The target, a DUF1572 family protein from Paenibacillus, poses a problem of mixed chemistry. Its largely helical site sets leucine, isoleucine and valine side chains among many acidic residues and several arginines, so a binder has to cover nonpolar surface without stranding the charges beside it.

Target sequence: MKYEFHREWLTKKFEEIRRRLLKAIDQLNEQQLNWVPSASVQSIPSILRHIEDNIMIRVRNSILLEELACDRRSLLEQAHMTKEEAIDLVDRNMLLIINVLNDVSDETLEQLQEVRGKLRSNLDMLHQCAAHYSEHMGQVFYLAKLSLGDSYHTTSV

Starting design, an 88-residue minibinder: DDDDDDEEDRRRRRRILDMYRDYPKRWRKRFLRQQLPLLKFFFGYKVRRILKKYAGDPEKFRRKYRRLLRQFKRNLRFVLKLYEEESN

Predicted starting complex, target first:
Amino acid sequence: MKYEFHREWLTKKFEEIRRRLLKAIDQLNEQQLNWVPSASVQSIPSILRHIEDNIMIRVRNSILLEELACDRRSLLEQAHMTKEEAIDLVDRNMLLIINVLNDVSDETLEQLQEVRGKLRSNLDMLHQCAAHYSEHMGQVFYLAKLSLGDSYHTTSV
Amino acid sequence: DDDDDDEEDRRRRRRILDMYRDYPKRWRKRFLRQQLPLLKFFFGYKVRRILKKYAGDPEKFRRKYRRLLRQFKRNLRFVLKLYEEESN
């Protein structure tokens, strides 16, 4: 396979994001998980839903060519998120990307998608996803640490 | 080729097992339940791909489809076995 290094590197990165997000979420009770710090700061549930929405557009629709089911999601996305829902969201989305990296062809990785008026390969987009979700992972960790203080256990190990 | 696909399929089960063992015990059943819709989704995706790729070659399509179906059933039994063991 032409892109074996990239597939392996990205798989490890998305597995790291999955594992570290789960470790951070697992430390929180539901009030801490759902804490809204201020009107101008995203909550952890808001960040997680944003990741899922991005994956729906960039991966499910653009790479896997799945038709978007826009209205169904909005009916289920309420303000409150249980820990089970957060764990499930992280798992289903990160595991989906890991399966993409293992199951799609080199040709599919080379195909172009349009993002904000620019053409990017699917492989390029998957790298952008890894970087983007890593940024959000840091926001989740910061919020968790603000809630837990000295009780917070770092996720990097 | 078919040998590379079979090796990739075995690596998938190894990855699932490694991730499952790394999970906190209270989340293991939920992890396994997430595998079922993923297996179904990617089976459908691969069938769509070979349907288009081999539209002009029905015999090759049927051979590829049977292999995909065998792999799907094997992975499904693997996940269900782990789920049953975790339930006991």

All structures and outcomes here are computational predictions, and none is measured. Each mutant is made from the baseline, the best design so far, and mutations always refer to the binder.

The first mutant is Arg12Glu + Tyr23Trp + Phe31Ile. Arg12, in the binder's first helix, forms a salt bridge with target Asp103. Tyr23, in the following loop, lies against target Arg18 and Leu22 and hydrogen-bonds to Asp91, while Phe31, in the second helix, rests on target Leu95. Affinity is estimated to be far lower than that of the baseline, which stays. The model cannot place this mutant reliably, but glutamate facing an aspartate is one plausible cause.

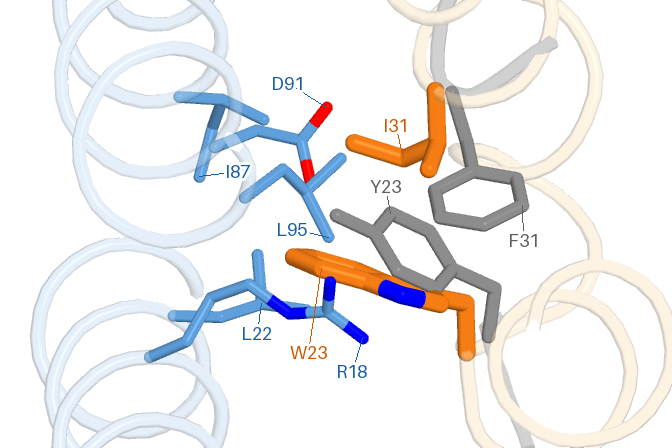
Tyr23Trp and Phe31Ile near target Arg18, Leu22, Asp91 and Leu95, with old side chains gray, new ones orange and target residues blue. In every panel, a dashed line is a polar contact in that particular model; the text counts only contacts that most of the models share.

Arg12Asn + Arg26His + Tyr45Trp alters the salt bridge to target Asp103 and two second-helix residues: Arg26, paired with target Asp26, and Tyr45, lying on target Leu64 and Val104. Predicted binding is worse than the baseline's, and the mutant is dropped. His26 hydrogen-bonds to target Asp26 and Trp45 keeps the packing, but Asn12 only grazes target Asn99, and binder Arg49 loses its hydrogen bond to target Thr108. Weaker charge pairing may contribute.

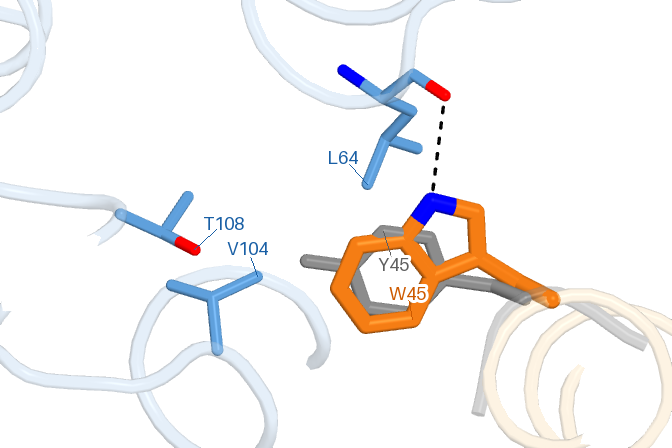
Tyr45Trp beside target Leu64, Val104 and Thr108.

Phe41Val + Phe42Met changes adjacent rings in the second helix. Phe41 touches target Leu64 and Glu66, and Phe42 touches target Leu64, Leu96, Asn99, Val100 and Asp103. The modeled complex suggests tighter binding, so the pair enters the baseline. Val41 makes little contact, while Met42 lies on target Leu64, Asn99 and Val100. Binder Arg15 gains a salt bridge to target Asp103, and Tyr45 gains hydrogen bonds to target Ser105 and Thr108. Flexible methionine may let the helix settle better.

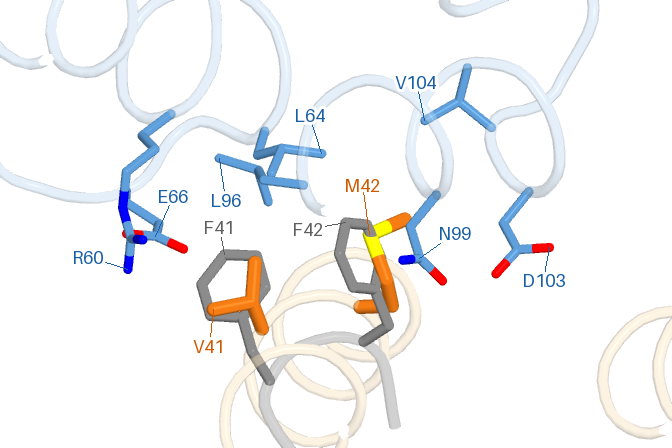
Phe42Met and Phe41Val among target Leu64, Glu66, Leu96 and Asn99.

In Arg30Pro + Gln34His, both in the second helix, the original arginine touches target Ile87 and pairs with Asp88, and the glutamine rests on target Arg92. The predicted interaction loses strength, and the baseline stands. His34 hydrogen-bonds to target Asp88, but Pro30 only brushes target Asp91. Proline removes a charge and tends to distort helices, which could outweigh the new bond.

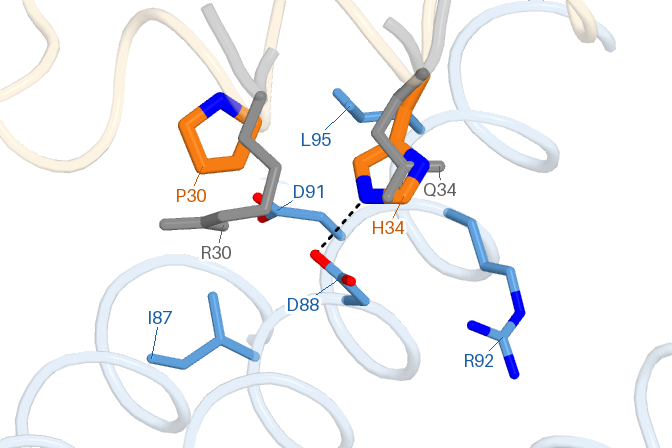
Gln34His and Arg30Pro facing target Ile87, Asp88, Asp91 and Arg92.

Arg26Lys + Arg48Lys replaces the partner of target Asp26 and a second-helix arginine that hydrogen-bonds to the backbone of target Leu64. The change is predicted to be neutral for binding and is not kept. Lys26 preserves the salt bridge, while Lys48 gives up the backbone bond, which apparently matters little.

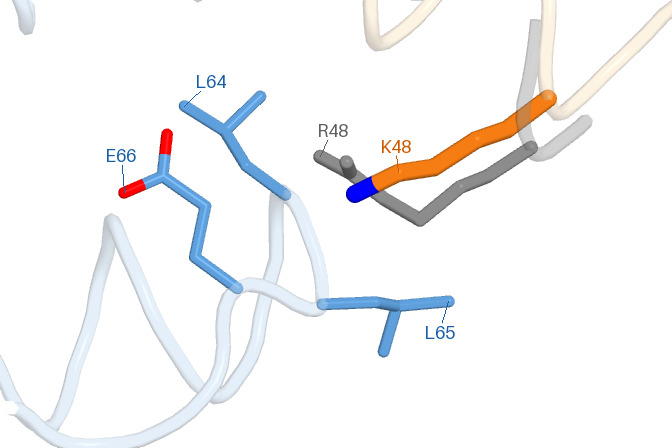
Arg48Lys near target Leu64, Leu65 and Glu66.

Tyr23Thr + Trp27His + Gln34Ile spans the loop and early second helix. In this baseline Tyr23 hydrogen-bonds to target Arg18 and Asp91, Trp27 rests on target Ile87, and Gln34 on target Arg92. Estimated affinity is higher, and all three mutations are carried forward. Thr23 keeps the bond to target Arg18, His27 adds one to target Asp26, and Ile34 spreads over target Asp91, Arg92 and Leu95. Binder Gln35 also gains a hydrogen bond to target Asn99. Isoleucine plausibly suits the leucine and the arginine's aliphatic stem, though the credit cannot be divided.

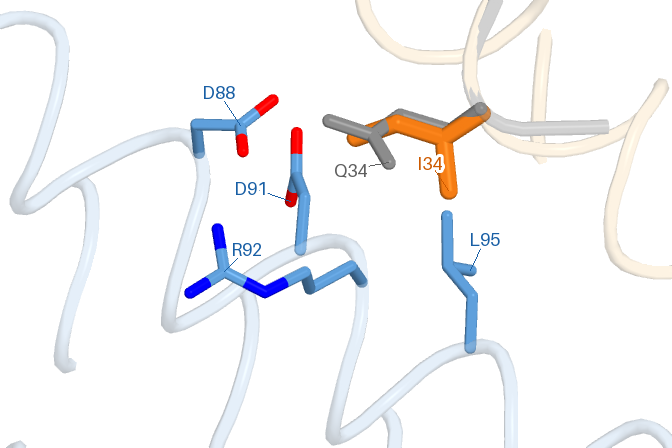
Gln34Ile beside target Asp88, Asp91, Arg92 and Leu95.

Arg26Met + Ile34Ala changes the residue paired with target Asp26 and the isoleucine covering target Asp91, Arg92 and Leu95. Computed binding is on par with the baseline's, and neither is adopted. Met26 has no lasting contact, and Ala34 scarcely reaches the target. Neither the salt bridge nor isoleucine's full bulk seems essential.

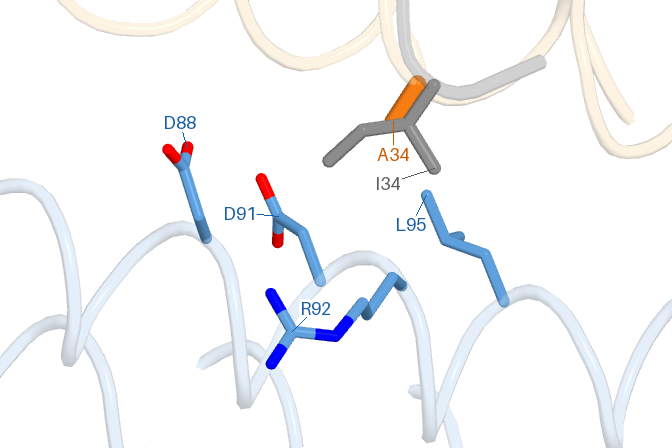
Ile34Ala opposite target Asp91, Arg92 and Leu95.

Thr23Ser + Phe31Ile involves the hydrogen bond to target Arg18 and the ring on target Leu95. The model suggests essentially unchanged binding, so the baseline remains. Both new side chains make only glancing contact, and binder His27 loses its hold on target Asp26 and Ile87. This region appears forgiving, which makes Phe31Ile a less likely culprit in the first mutant.

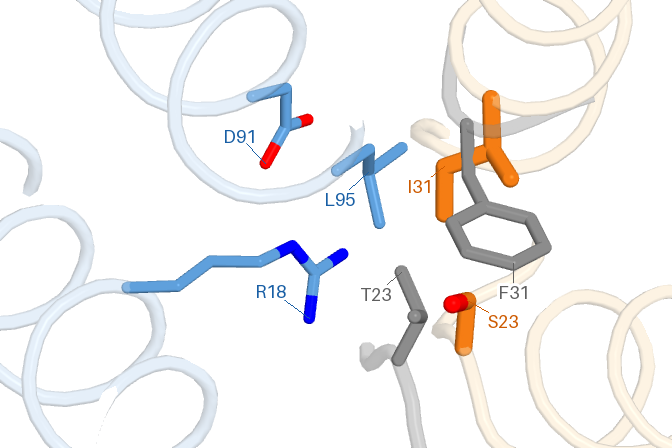
Phe31Ile and Thr23Ser near target Arg18, Asp91 and Leu95.

Ile34Gln + Tyr45Gln replaces the isoleucine over target Asp91, Arg92 and Leu95, and the tyrosine that covers target Leu64 and Val104 while hydrogen-bonding to Ser105 and Thr108. The modeled interaction loses much of its strength, and both are discarded. Gln34 makes hydrogen bonds around target Asp88 but leaves Leu95, and Gln45 retains only target Leu64. The new polar bonds probably cannot repay the nonpolar cover lost at two places.

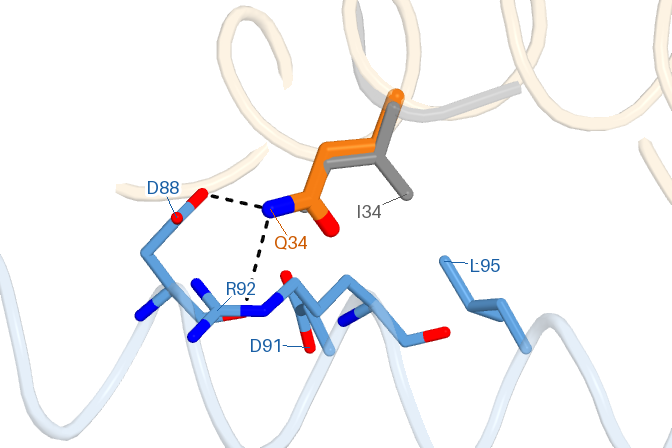
Ile34Gln against target Asp88, Asp91, Arg92 and Leu95.

In Glu8Arg + Lys46His, first-helix Glu8 starts against target Met1, and second-helix Lys46 in a salt bridge with target Asp103. The predicted effect on binding is neutral, leaving the baseline in place. His46 hardly touches that aspartate, but Arg8 now lies against it, so one basic residue may be compensating for another.

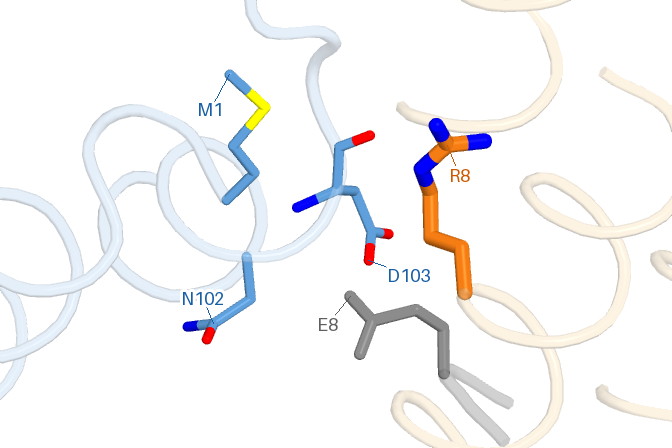
Glu8Arg near target Met1, Asn102 and Asp103.

Arg48Lys + Arg77Lys changes the arginine bonded to the backbone of target Leu64 and a third-helix arginine with no persistent target contact. Estimated affinity stays close to the baseline's, and the pair is set aside. Lys48 only skims target Leu64 and Leu65, and Lys77 stays clear, consistent with both positions being peripheral.

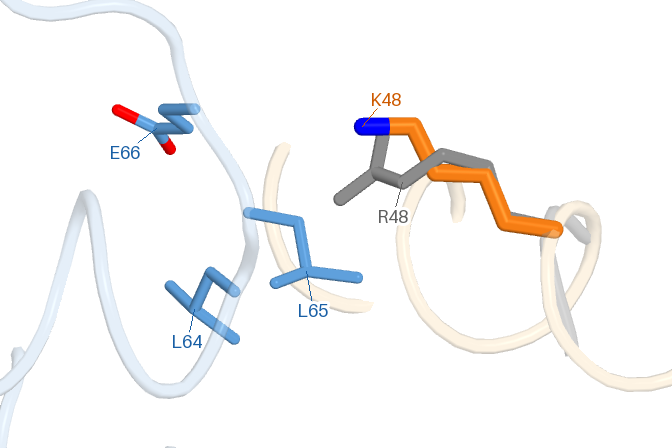
Arg48Lys alongside target Leu64, Leu65 and Glu66.

His27Arg + Ile34Gln + Arg48Lys alters the histidine on target Asp26 and Ile87, the isoleucine on target Asp91, Arg92 and Leu95, and the backbone bond to target Leu64. Predicted binding is far worse, and the baseline holds. No dependable pose emerges to explain it. Since Arg48Lys is tolerated in other mutants, suspicion falls on positions 27 and 34.

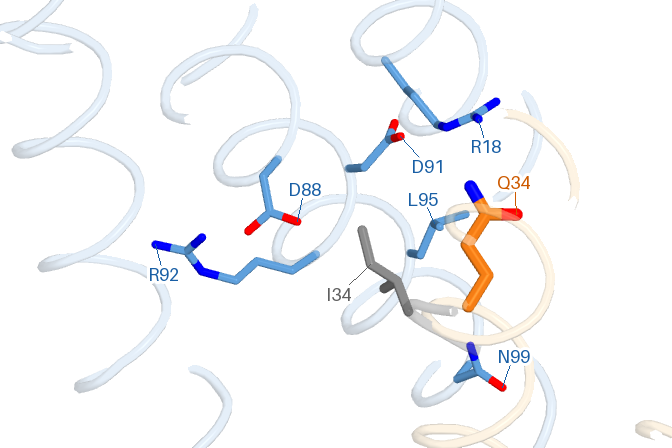
Ile34Gln, overlaid on the baseline's pose, near target Asp88, Asp91, Arg92 and Leu95.

His27Lys + Arg30Met + Tyr45His changes that same histidine, the arginine now paired with target Glu84 and lying on Ile87 and Asp88, and the tyrosine spanning target Leu64, Val104, Ser105 and Thr108. The modeled complex suggests much looser binding, and none is kept. Lys27 pairs with target Asp26, but binder Arg26 loses that partner. Met30 makes little contact, and His45 reaches only target Leu64 and Val104. The cost is plausibly shared between both ends of the helix.

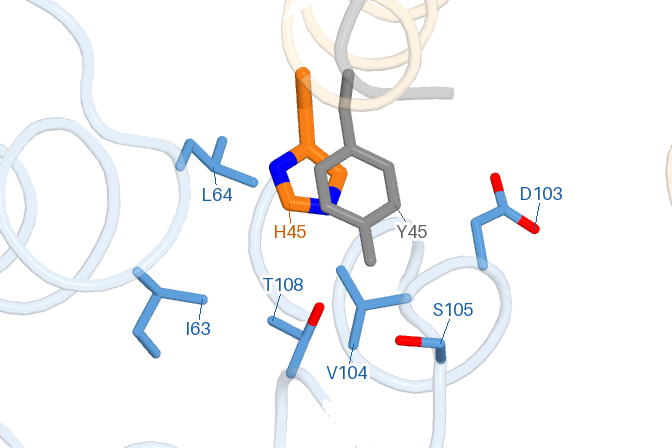
Tyr45His among target Leu64, Val104, Ser105 and Thr108.

Arg30Lys + Arg48Phe replaces the arginine across target Glu84, Ile87 and Asp88 and the one bonded to target Leu64. The predicted interaction loses considerable strength, so the baseline is retained. Lys30 keeps the salt bridge to target Glu84 but leaves Ile87 and Asp88, and Phe48 settles on target Leu65. Arginine's broad guanidinium group may matter at position 30 beyond its charge, although the new ring could also be responsible.

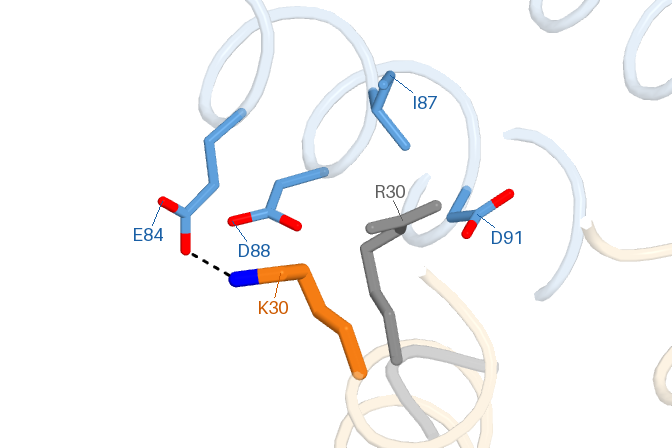
Arg30Lys facing target Glu84, Ile87 and Asp88.

Pro37Glu + Val41Phe changes a second-helix proline with no stable target contact and a valine that only grazes target Arg60, Leu64, Glu66 and Leu96. The pair is a predicted improvement for binding and joins the baseline. Glu37 forms a salt bridge with target Arg92, and the restored Phe41 covers target Leu64, Glu66 and Leu96. Removing proline may also steady the helix. Binder Tyr45 loses its hydrogen bonds, so these appear dispensable, and the earlier gain may owe more to Met42 than to Val41.

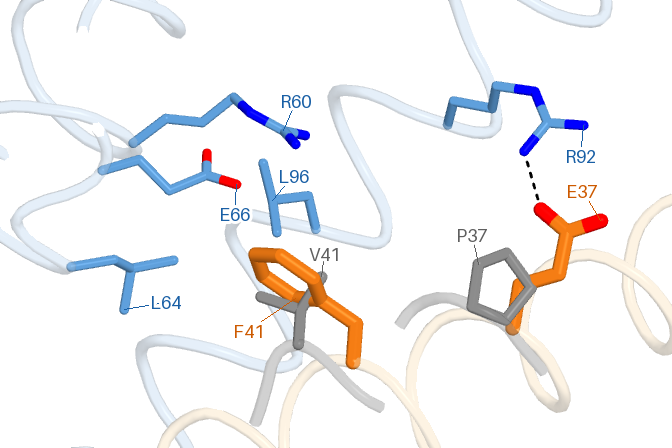
Val41Phe and Pro37Glu with target Leu64, Glu66, Arg92 and Leu96.

In Gln35Glu + Arg48Lys, the second-helix glutamine hydrogen-bonds to target Asn99, while Arg48 no longer has a consistent partner. Estimated affinity is close to that of the baseline, which is kept. Glu35 only brushes target Leu95 and Asn99, and Lys48 stays unengaged, so the bond to the asparagine seems to add little.

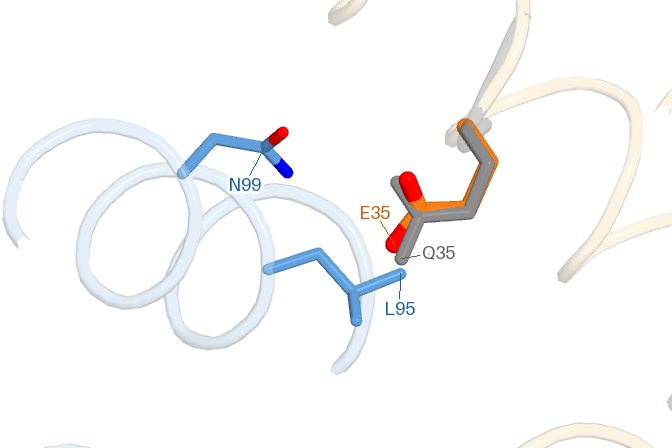
Gln35Glu beside target Leu95 and Asn99.

Glu8Asp + Leu38Phe changes the glutamate on target Met1 and the second-helix leucine seated on target Leu95, Leu96 and Asn99. Computed binding is far worse, and the mutant is dropped. Asp8 scarcely reaches target Met1. Phe38 keeps the leucine's partners, but binder Gln35, Phe41 and Met42 lose contact with target Asn99, Leu96 and Val100, respectively. Because position 8 accepts arginine in another mutant, the likelier cause is a ring that props its neighbors away from the target.

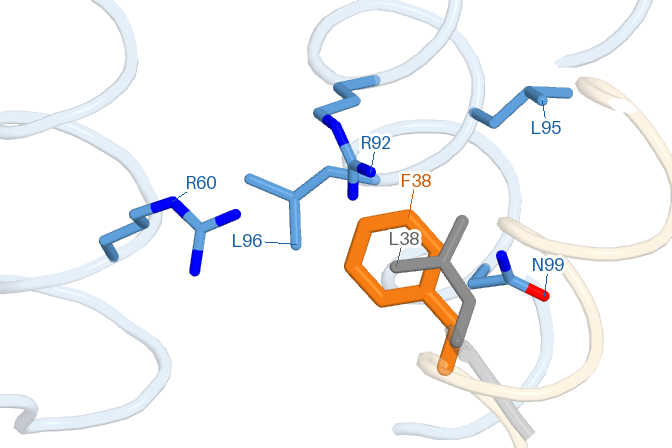
Leu38Phe against target Leu95, Leu96 and Asn99.

The best design overall carries Tyr23Thr + Trp27His + Gln34Ile + Pro37Glu + Phe42Met, with Phe41 back as it began. It has a confidently modeled interface and is predicted to bind far better than the start.

Final sequence: DDDDDDEEDRRRRRRILDMYRDTPKRHRKRFLRIQLELLKFMFGYKVRRILKKYAGDPEKFRRKYRRLLRQFKRNLRFVLKLYEEESN

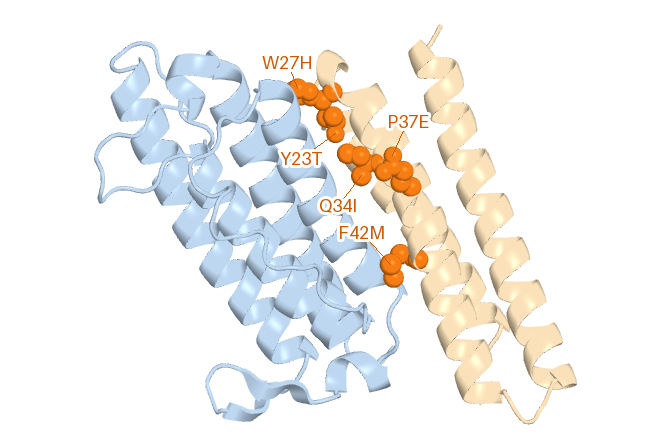
The final complex, with the target pale blue, the binder pale orange and side chains that differ from the start as orange spheres.

The predictions favor a binder whose second helix lays a well-fitted nonpolar stripe over target Leu95, Leu96, Val100, Leu64 and Val104. That means a nonpolar residue at binder position 34, leucine at 38, phenylalanine at 41, flexible methionine at 42 and tyrosine at 45. Around the stripe they favor complementary polar groups: Arg12 and Lys46 toward target Asp103, His27 at target Asp26 and Ile87, Arg30 over target Ile87 and Asp88, and Glu37 against target Arg92. Binder positions 26, 31 and 35 show some freedom, 23 accepts either small hydroxyl residue, and 48 accepts lysine.

The changes to avoid, on these predictions, are an acid at binder position 12, long basic residues at 27, glutamine at 34, extra bulk at 38, proline within the binding helix, and replacement of Arg30 or Tyr45. Every mutant combines mutations, so each of these preferences is an inference about an individual position.